Substitutions in a minibinder against the iron donor protein CyaY

The binder covers a sheet face of CyaY from Myxococcota, along with neighbouring loops and a short helical stretch. This surface mixes valines, alanines and a tryptophan with polar and charged side chains.

Target sequence: MDETRFDQLGRAELRAIEDAFEDVDPDDVEVSSSDGVLTLELRDGVKVVINTHRAARQIWMAAVASAWKFDYDDATGRWRTAAGDDLRDTIRRLVAERVGVEVPL

Starting binder, 73 residues: RLERILRKMPPNLRRMFEEYLEDYGEEVLRGVDWDRLEREVDRAVREAIARGREEQAGLYAYTAVMRYINRNQ

Predicted complex (target, then binder):
């Protein structure tokens, strides 16, 4: 995947994730975006950090003691780990488990 | 200088950041203002403590580093 296409897809993905939290109470999940890094602060105090990695053509996510690397799957338009974990599904599950809120991801 | 920043990160984030540098090569470190980067990392750690999130201070440091690098690419 060339750099321009990656930048385009990666920016769109982070924007879509941020937009999915538009109607979520900020007391449940506080969302911020700065310098290509998207952060979610959950009500239990857990911080989730999501950023693009241009050189690797990946989206990286970190929370607590966990870290994920997602590759773009052209066939589905989804970002997935080598193990098959989906980026949006992973975020949705983390928020549901820790906050009890379903986000439209 | 790099080691001082890495020491603020837990092992998994440290490993991720080391892999990040390997992917870009040494060129990503050229032009780094280490004094400024260390101040931004220290500020992020202090923010984590002030918010009662000291156990996540390494993640706050990681975030500050990622933001710095993205601004300077």
């Amino acid at each position: 995947m060339d750099e321009t296409r990656f930048d385009q897809l990666g920016r769109a993905e982070l924007r879509a994730i941020e937009d999915a939290f538009e109607d979520v109470d900020p007391d449940d999940v506080e969302v911020s975006s700065s310098d290509g890094v998207l952060t979610l602060e959950l009500r239990d105090g857990v911080k989730v950090v999501i950023n693009t990695h241009r050189a690797a053509r990946q989206i990286w996510m970190a929370a607590v003691a966990s870290a994920w690397k997602f590759d773009y799957d052209d066939a589905t338009g989804r970002w997935r780990t080598a193990a098959g974990d989906d980026l949006r599904d992973t975020i949705r599950r983390l928020v549901a488990e820790r906050v009890g809120v379903e986000v439209p991801l | 200088r790099l080691e001082r920043i890495l020491r603020k990160m837990p092992p998994n984030l440290r490993r991720m950041f080391e892999e990040y540098l390997e992917d870009y090569g040494e060129e990503v470190l050229r032009g780094v203002d280490w004094d400024r980067l260390e101040r931004e990392v220290d500020r992020a750690v202090r923010e984590a403590i002030a918010r009662g999130r000291e156990e996540q201070a390494g993640l706050y440091a990681y975030t500050a580093v990622m933001r710095y690098i993205n601004r300077n690419q």

Every structure and binding outcome here is a computer prediction, not a measurement. Each candidate is made from the running best, initially the starting binder, and compared with it. Residues belong to the binder unless marked as the target's.

Problem 1. Does p.Leu59Ile do anything to binding at all?

Solution. Yes, it is predicted to strengthen it. In helix 5, either side chain lies against target Lys47 and Val49, but isoleucine trades target Ala62 for Ala63. Its branching may fit this patch better, although some contacts elsewhere disappear. Ile59 is carried forward.

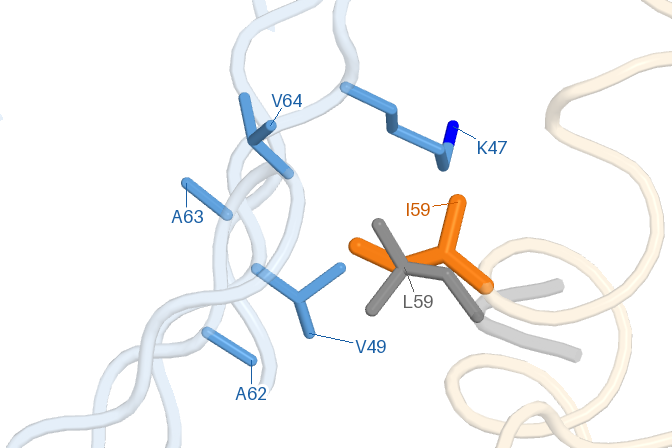
p.Leu59Ile, with the old side chain gray, the new one orange, and target Lys47, Val49, Ala62 and Ala63 blue. Only one of the repeated predictions is pictured each time, with dashes for its possible hydrogen bonds; the discussion ignores those that don't recur across predictions.

Problem 2. True or false: the p.Arg51Glu candidate binds less tightly than the running best.

Solution. True, it is predicted to bind less tightly. Arg51 in helix 4 forms salt bridges with target Glu30 and Glu41. Glutamate removes them and puts a negative charge near target Glu41, probably turning attraction into repulsion.

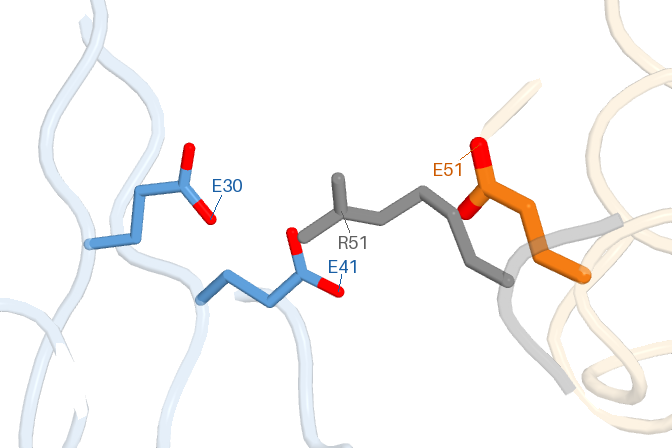
p.Arg51Glu beside target Glu30 and Glu41.

Problem 3. Characterise the effect of p.Arg67Pro on binding.

Solution. Very unfavourable: predicted binding suffers greatly. Arg67 hydrogen-bonds to target Ser32 and the target Ser34 backbone, whereas proline keeps only the packing against target Asp35 and Val37. Lacking a backbone amide hydrogen, proline may also disturb helix 5.

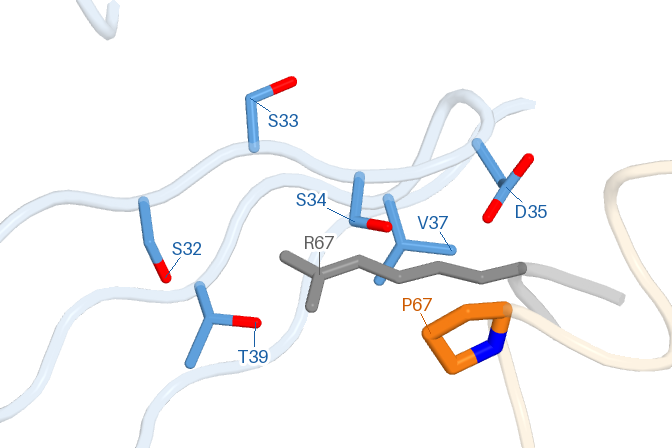
p.Arg67Pro with target Ser32, Ser34, Asp35 and Val37.

Problem 4. Is the p.Met16Tyr + p.Met66Asn + p.Asn70Gln candidate a weaker or stronger partner for CyaY?

Solution. Weaker, the prediction suggests. Tyr16 in helix 2 keeps methionine's contacts and adds hydrogen bonds to the target backbone at Met61 and Trp68. Asn66 adds a bond to target Asn51, and Gln70 bonds to the target backbone at Thr52 instead of Asp35. These contacts do not explain the decline.

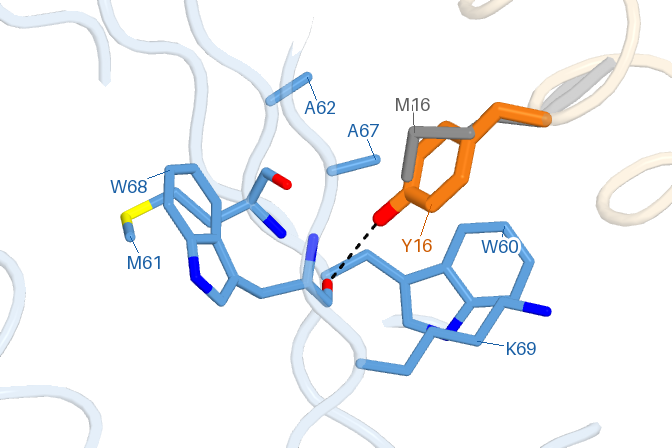
p.Met16Tyr with target Trp60, Met61, Ala67 and Trp68.

Problem 5. Does p.Arg53Thr change binding at all?

Solution. Yes, it weakens modelled binding. From a loop, Arg53 forms a salt bridge with target Glu41 and rests against target Gly45. Short, uncharged threonine only grazes that glycine, so the missing charge pair is a likely cause.

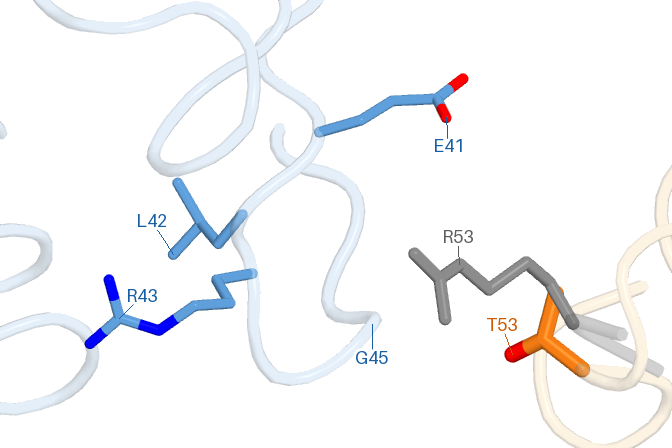
p.Arg53Thr near target Glu41 and Gly45.

Problem 6. True or false: the p.Asn72His candidate binds less tightly than the running best.

Solution. True, as computed. Neither side chain, at the end of helix 5, makes lasting contact with the target, so the interface offers no explanation.

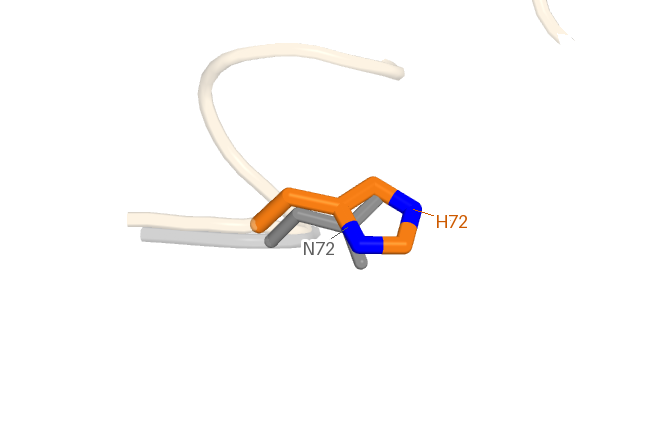
p.Asn72His, with no target residue close enough to draw.

Problem 7. Characterise the effect of p.Tyr60Phe + p.Arg71Lys.

Solution. Very unfavourable: computed binding falls sharply. In helix 5, Phe60 still touches target Lys47 but lacks the hydroxyl for tyrosine's hydrogen bond to target Glu41. Lys71 touches target Asp35 without arginine's salt bridge. Both substitutions look conservative, yet either loss could matter.

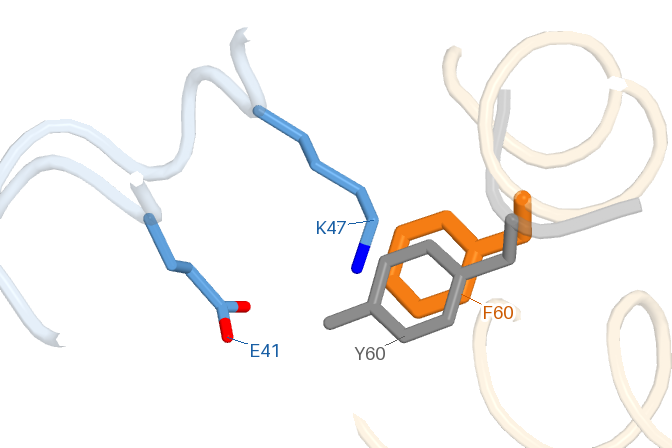
p.Tyr60Phe with target Glu41 and Lys47.

Problem 8. Is the p.Met9Leu + p.Gln56Lys candidate a weaker or stronger partner?

Solution. Stronger, by prediction. Position 56 in helix 5 exchanges a hydrogen bond to the target Lys47 backbone for a salt bridge with target Glu41, while Arg51 loses its own bridge there. Loop position 9 has no stable target contact with either side chain. Credit cannot be divided, and both substitutions are carried forward.

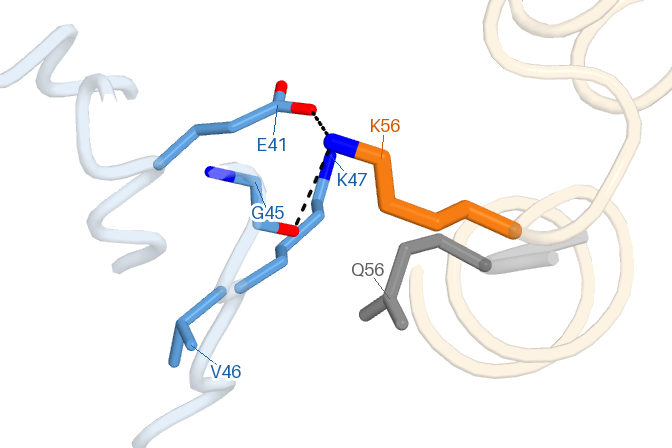
p.Gln56Lys with target Glu41 and Lys47.

Problem 9. Does p.Arg53Asn + p.Tyr62Asn + p.Arg67Gln do anything to binding?

Solution. Yes, it greatly weakens predicted binding. Asn53 gives up salt bridges with target Glu30 and Glu41, and Asn62 loses the ring's packing against target Val49 and Ala62. Gln67 still meets target Val37 but drops arginine's hydrogen bonds. Any of these losses may contribute.

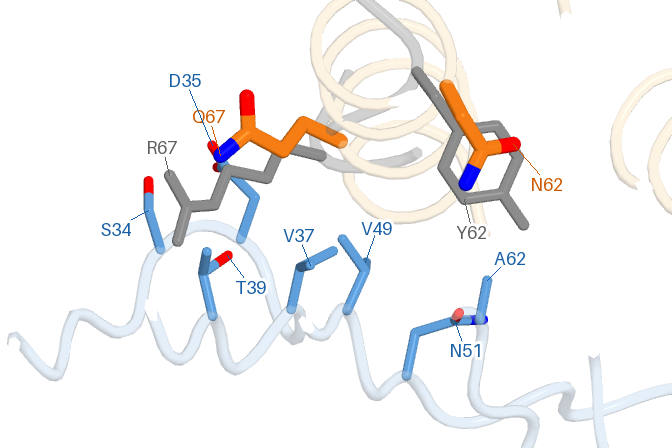
p.Arg67Gln + p.Tyr62Asn with target Ser34, Val37, Val49 and Ala62.

Problem 10. True or false: the p.Gly31Asp + p.Met66Gln candidate binds less tightly than the running best.

Solution. True, and by a wide predicted margin. Position 31 in helix 3 has no settled target contact before or after. Gln66 hydrogen-bonds to target Asn51, which methionine only brushes, but Asn12 loses bonds to the target backbone at Ala63 and Ser66. Which substitution is responsible remains unclear.

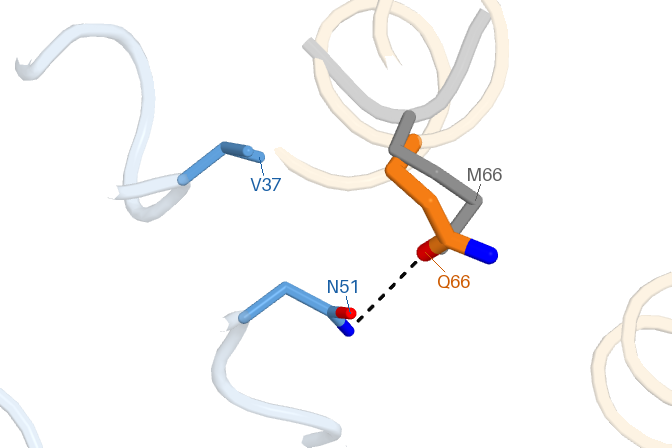
p.Met66Gln beside target Val37 and Asn51.

Problem 11. Characterise the effect of p.Asn12Tyr + p.Thr63Phe.

Solution. Very unfavourable: modelled binding suffers badly. Tyr12 in helix 2 abandons asparagine's hydrogen bonds to the target backbone and meets target Val49. Phe63 touches target Val37 as well as Thr39. The binder shifts, and Asp23 loses target His53, suggesting that the original arrangement cannot accommodate the added bulk.

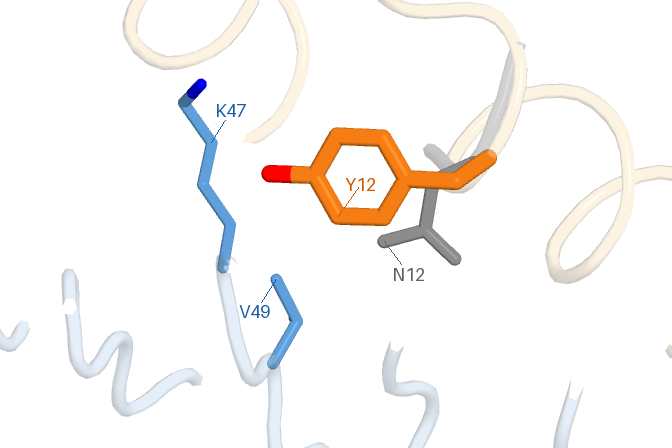
p.Asn12Tyr near target Lys47 and Val49, with the old binder laid onto the new pose.

Problem 12. Is the p.Thr63Leu + p.Gln73Tyr candidate a weaker or stronger partner?

Solution. Much weaker, according to the prediction. Leu63 keeps target Thr39 and adds target Val49, while the backbone of terminal Tyr73 bonds to target Arg54, which glutamine hardly reaches. Asn12 again loses bonds to the target backbone, which may outweigh these local gains.

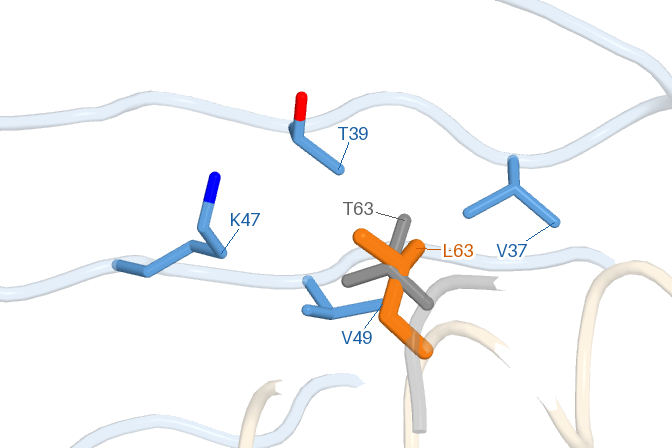
p.Thr63Leu with target Thr39 and Val49.

Problem 13. Does p.Tyr20His + p.Lys56Arg + p.Met66Asp affect binding at all?

Solution. Yes, it severely weakens predicted binding. The candidate cannot be placed reliably, so its contacts are unknown. Replacing Tyr20 may cost helix 2 its packing against target His53 and Trp60, and Asp66 could bring a charge near target Val37. Arg56 retains the charge that pairs Lys56 with target Glu41.

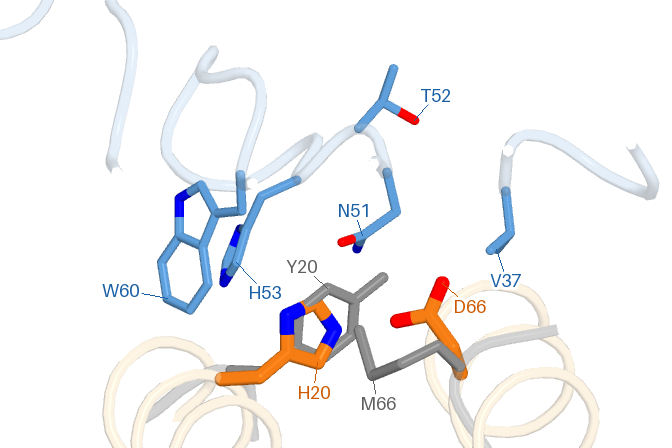
p.Tyr20His + p.Met66Asp with target Val37, Asn51, His53 and Trp60.

Problem 14. True or false: the p.Met16Val + p.Tyr24Leu + p.Lys56Ala candidate binds less tightly than the running best.

Solution. False; it is predicted to bind more tightly. Val16 keeps target Trp60 but loses target Ala67, Leu24 gives up bonds to the target backbone at Arg54 and Ala55, and Ala56 drops the bridge to target Glu41. Meanwhile Arg51 regains that glutamate and Leu13 meets target Ala62. Smaller side chains may let their neighbours settle better. All three substitutions are carried forward.

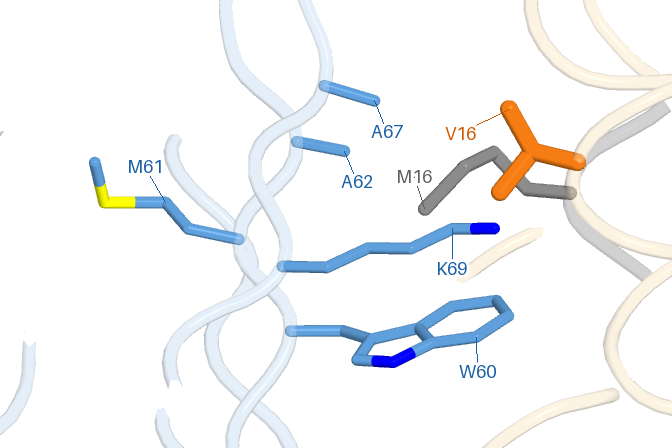
p.Met16Val with target Trp60, Ala62 and Ala67.

Problem 15. Characterise the effect of p.Arg53Leu + p.Met66Ser + p.Asn70His.

Solution. Very unfavourable: expected binding drops steeply, and no trustworthy placement emerges. In the running best, Arg53 pairs with target Glu41, Met66 lies against target Asn51, and Asn70 hydrogen-bonds to target Asp35, Gly36 and Thr52. Disrupting any of these could contribute.

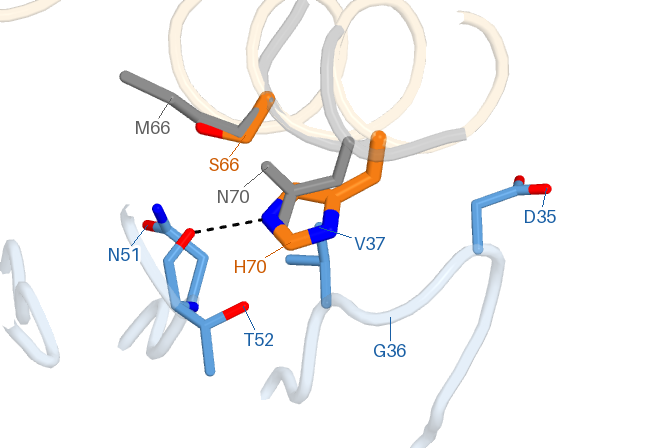
p.Asn70His + p.Met66Ser with target Asp35, Gly36, Asn51 and Thr52.

Problem 16. Is the p.Asn12Glu + p.Tyr62Glu candidate a weaker or stronger partner?

Solution. Far weaker, as modelled, with its position on the target uncertain. Glutamate's charged side chain cannot donate Asn12's hydrogen bond to the target Ala65 backbone. It probably also suits target Val49 and Ala62 less well than the ring of Tyr62 does.

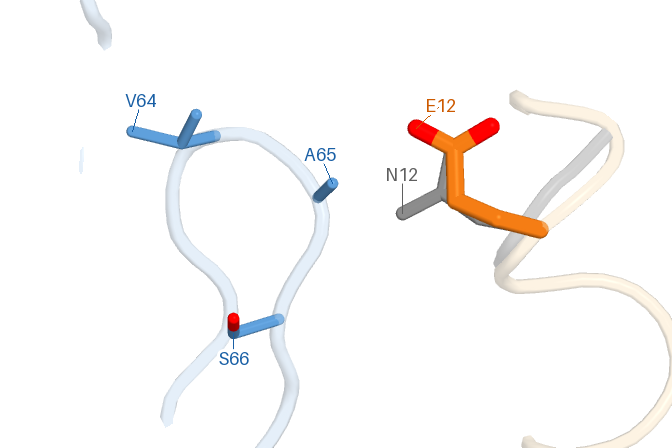
p.Asn12Glu near target Val64, Ala65 and Ser66, with the candidate laid onto the earlier design's pose.

Problem 17. Does p.Leu9Met + p.Leu24Tyr + p.Ile59Leu do anything to binding?

Solution. Yes, it greatly weakens computed binding. Met9 makes no lasting target contact, Tyr24 recovers its bonds to the target backbone, and Leu59 adds target Ala63 and Val64. However, Asn12, Leu13 and Asn70 lose contacts. Leucine also fares worse than isoleucine in the first comparison, so position 59 plausibly accounts for part of the decline.

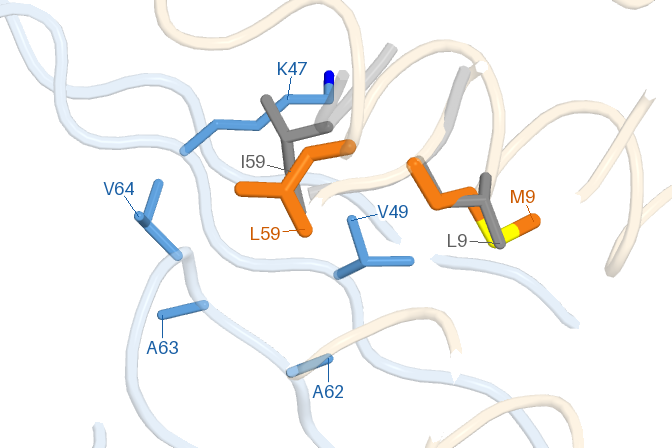
p.Ile59Leu + p.Leu9Met with target Lys47, Val49, Ala63 and Val64.

The overall best is candidate 14, which differs from the start by p.Met9Leu + p.Met16Val + p.Tyr24Leu + p.Gln56Ala + p.Leu59Ile. It is predicted to bind far better than the starting binder, through a confidently modelled interface.

Final sequence: RLERILRKLPPNLRRVFEEYLEDLGEEVLRGVDWDRLEREVDRAVREAIARGREEAAGIYAYTAVMRYINRNQ

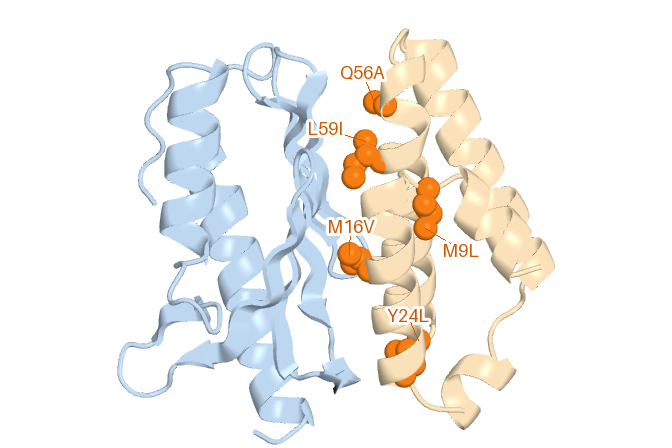
The final complex, with the target pale blue, the binder pale orange and side chains that differ from the start as orange spheres.

The predictions favour positive charges and hydrogen-bond donors facing the target's acidic residues: Arg51, Arg53 and Tyr60 around target Glu41, and Arg67 and Arg71 around target Asp35. Over target Val49 they favour branched Ile59 and aromatic Tyr62, while Val16 and Tyr20 cover target Trp60 and Met66 lies against target Asn51. The small amides Asn12 and Asn70 hold the target backbone. Glu19 and Asp23 meet target Lys69 and His53 respectively, though neither is varied.

The predictions disfavour removing the positive charge at 51 or 53, proline at 67 and, for unclear reasons, histidine at 72. On evidence from combined substitutions only, they also disfavour bulk at 63, polar replacements at 66 and changes to Asn12, Tyr62 or Asn70, while accepting smaller nonpolar side chains at 16, 24 and 56.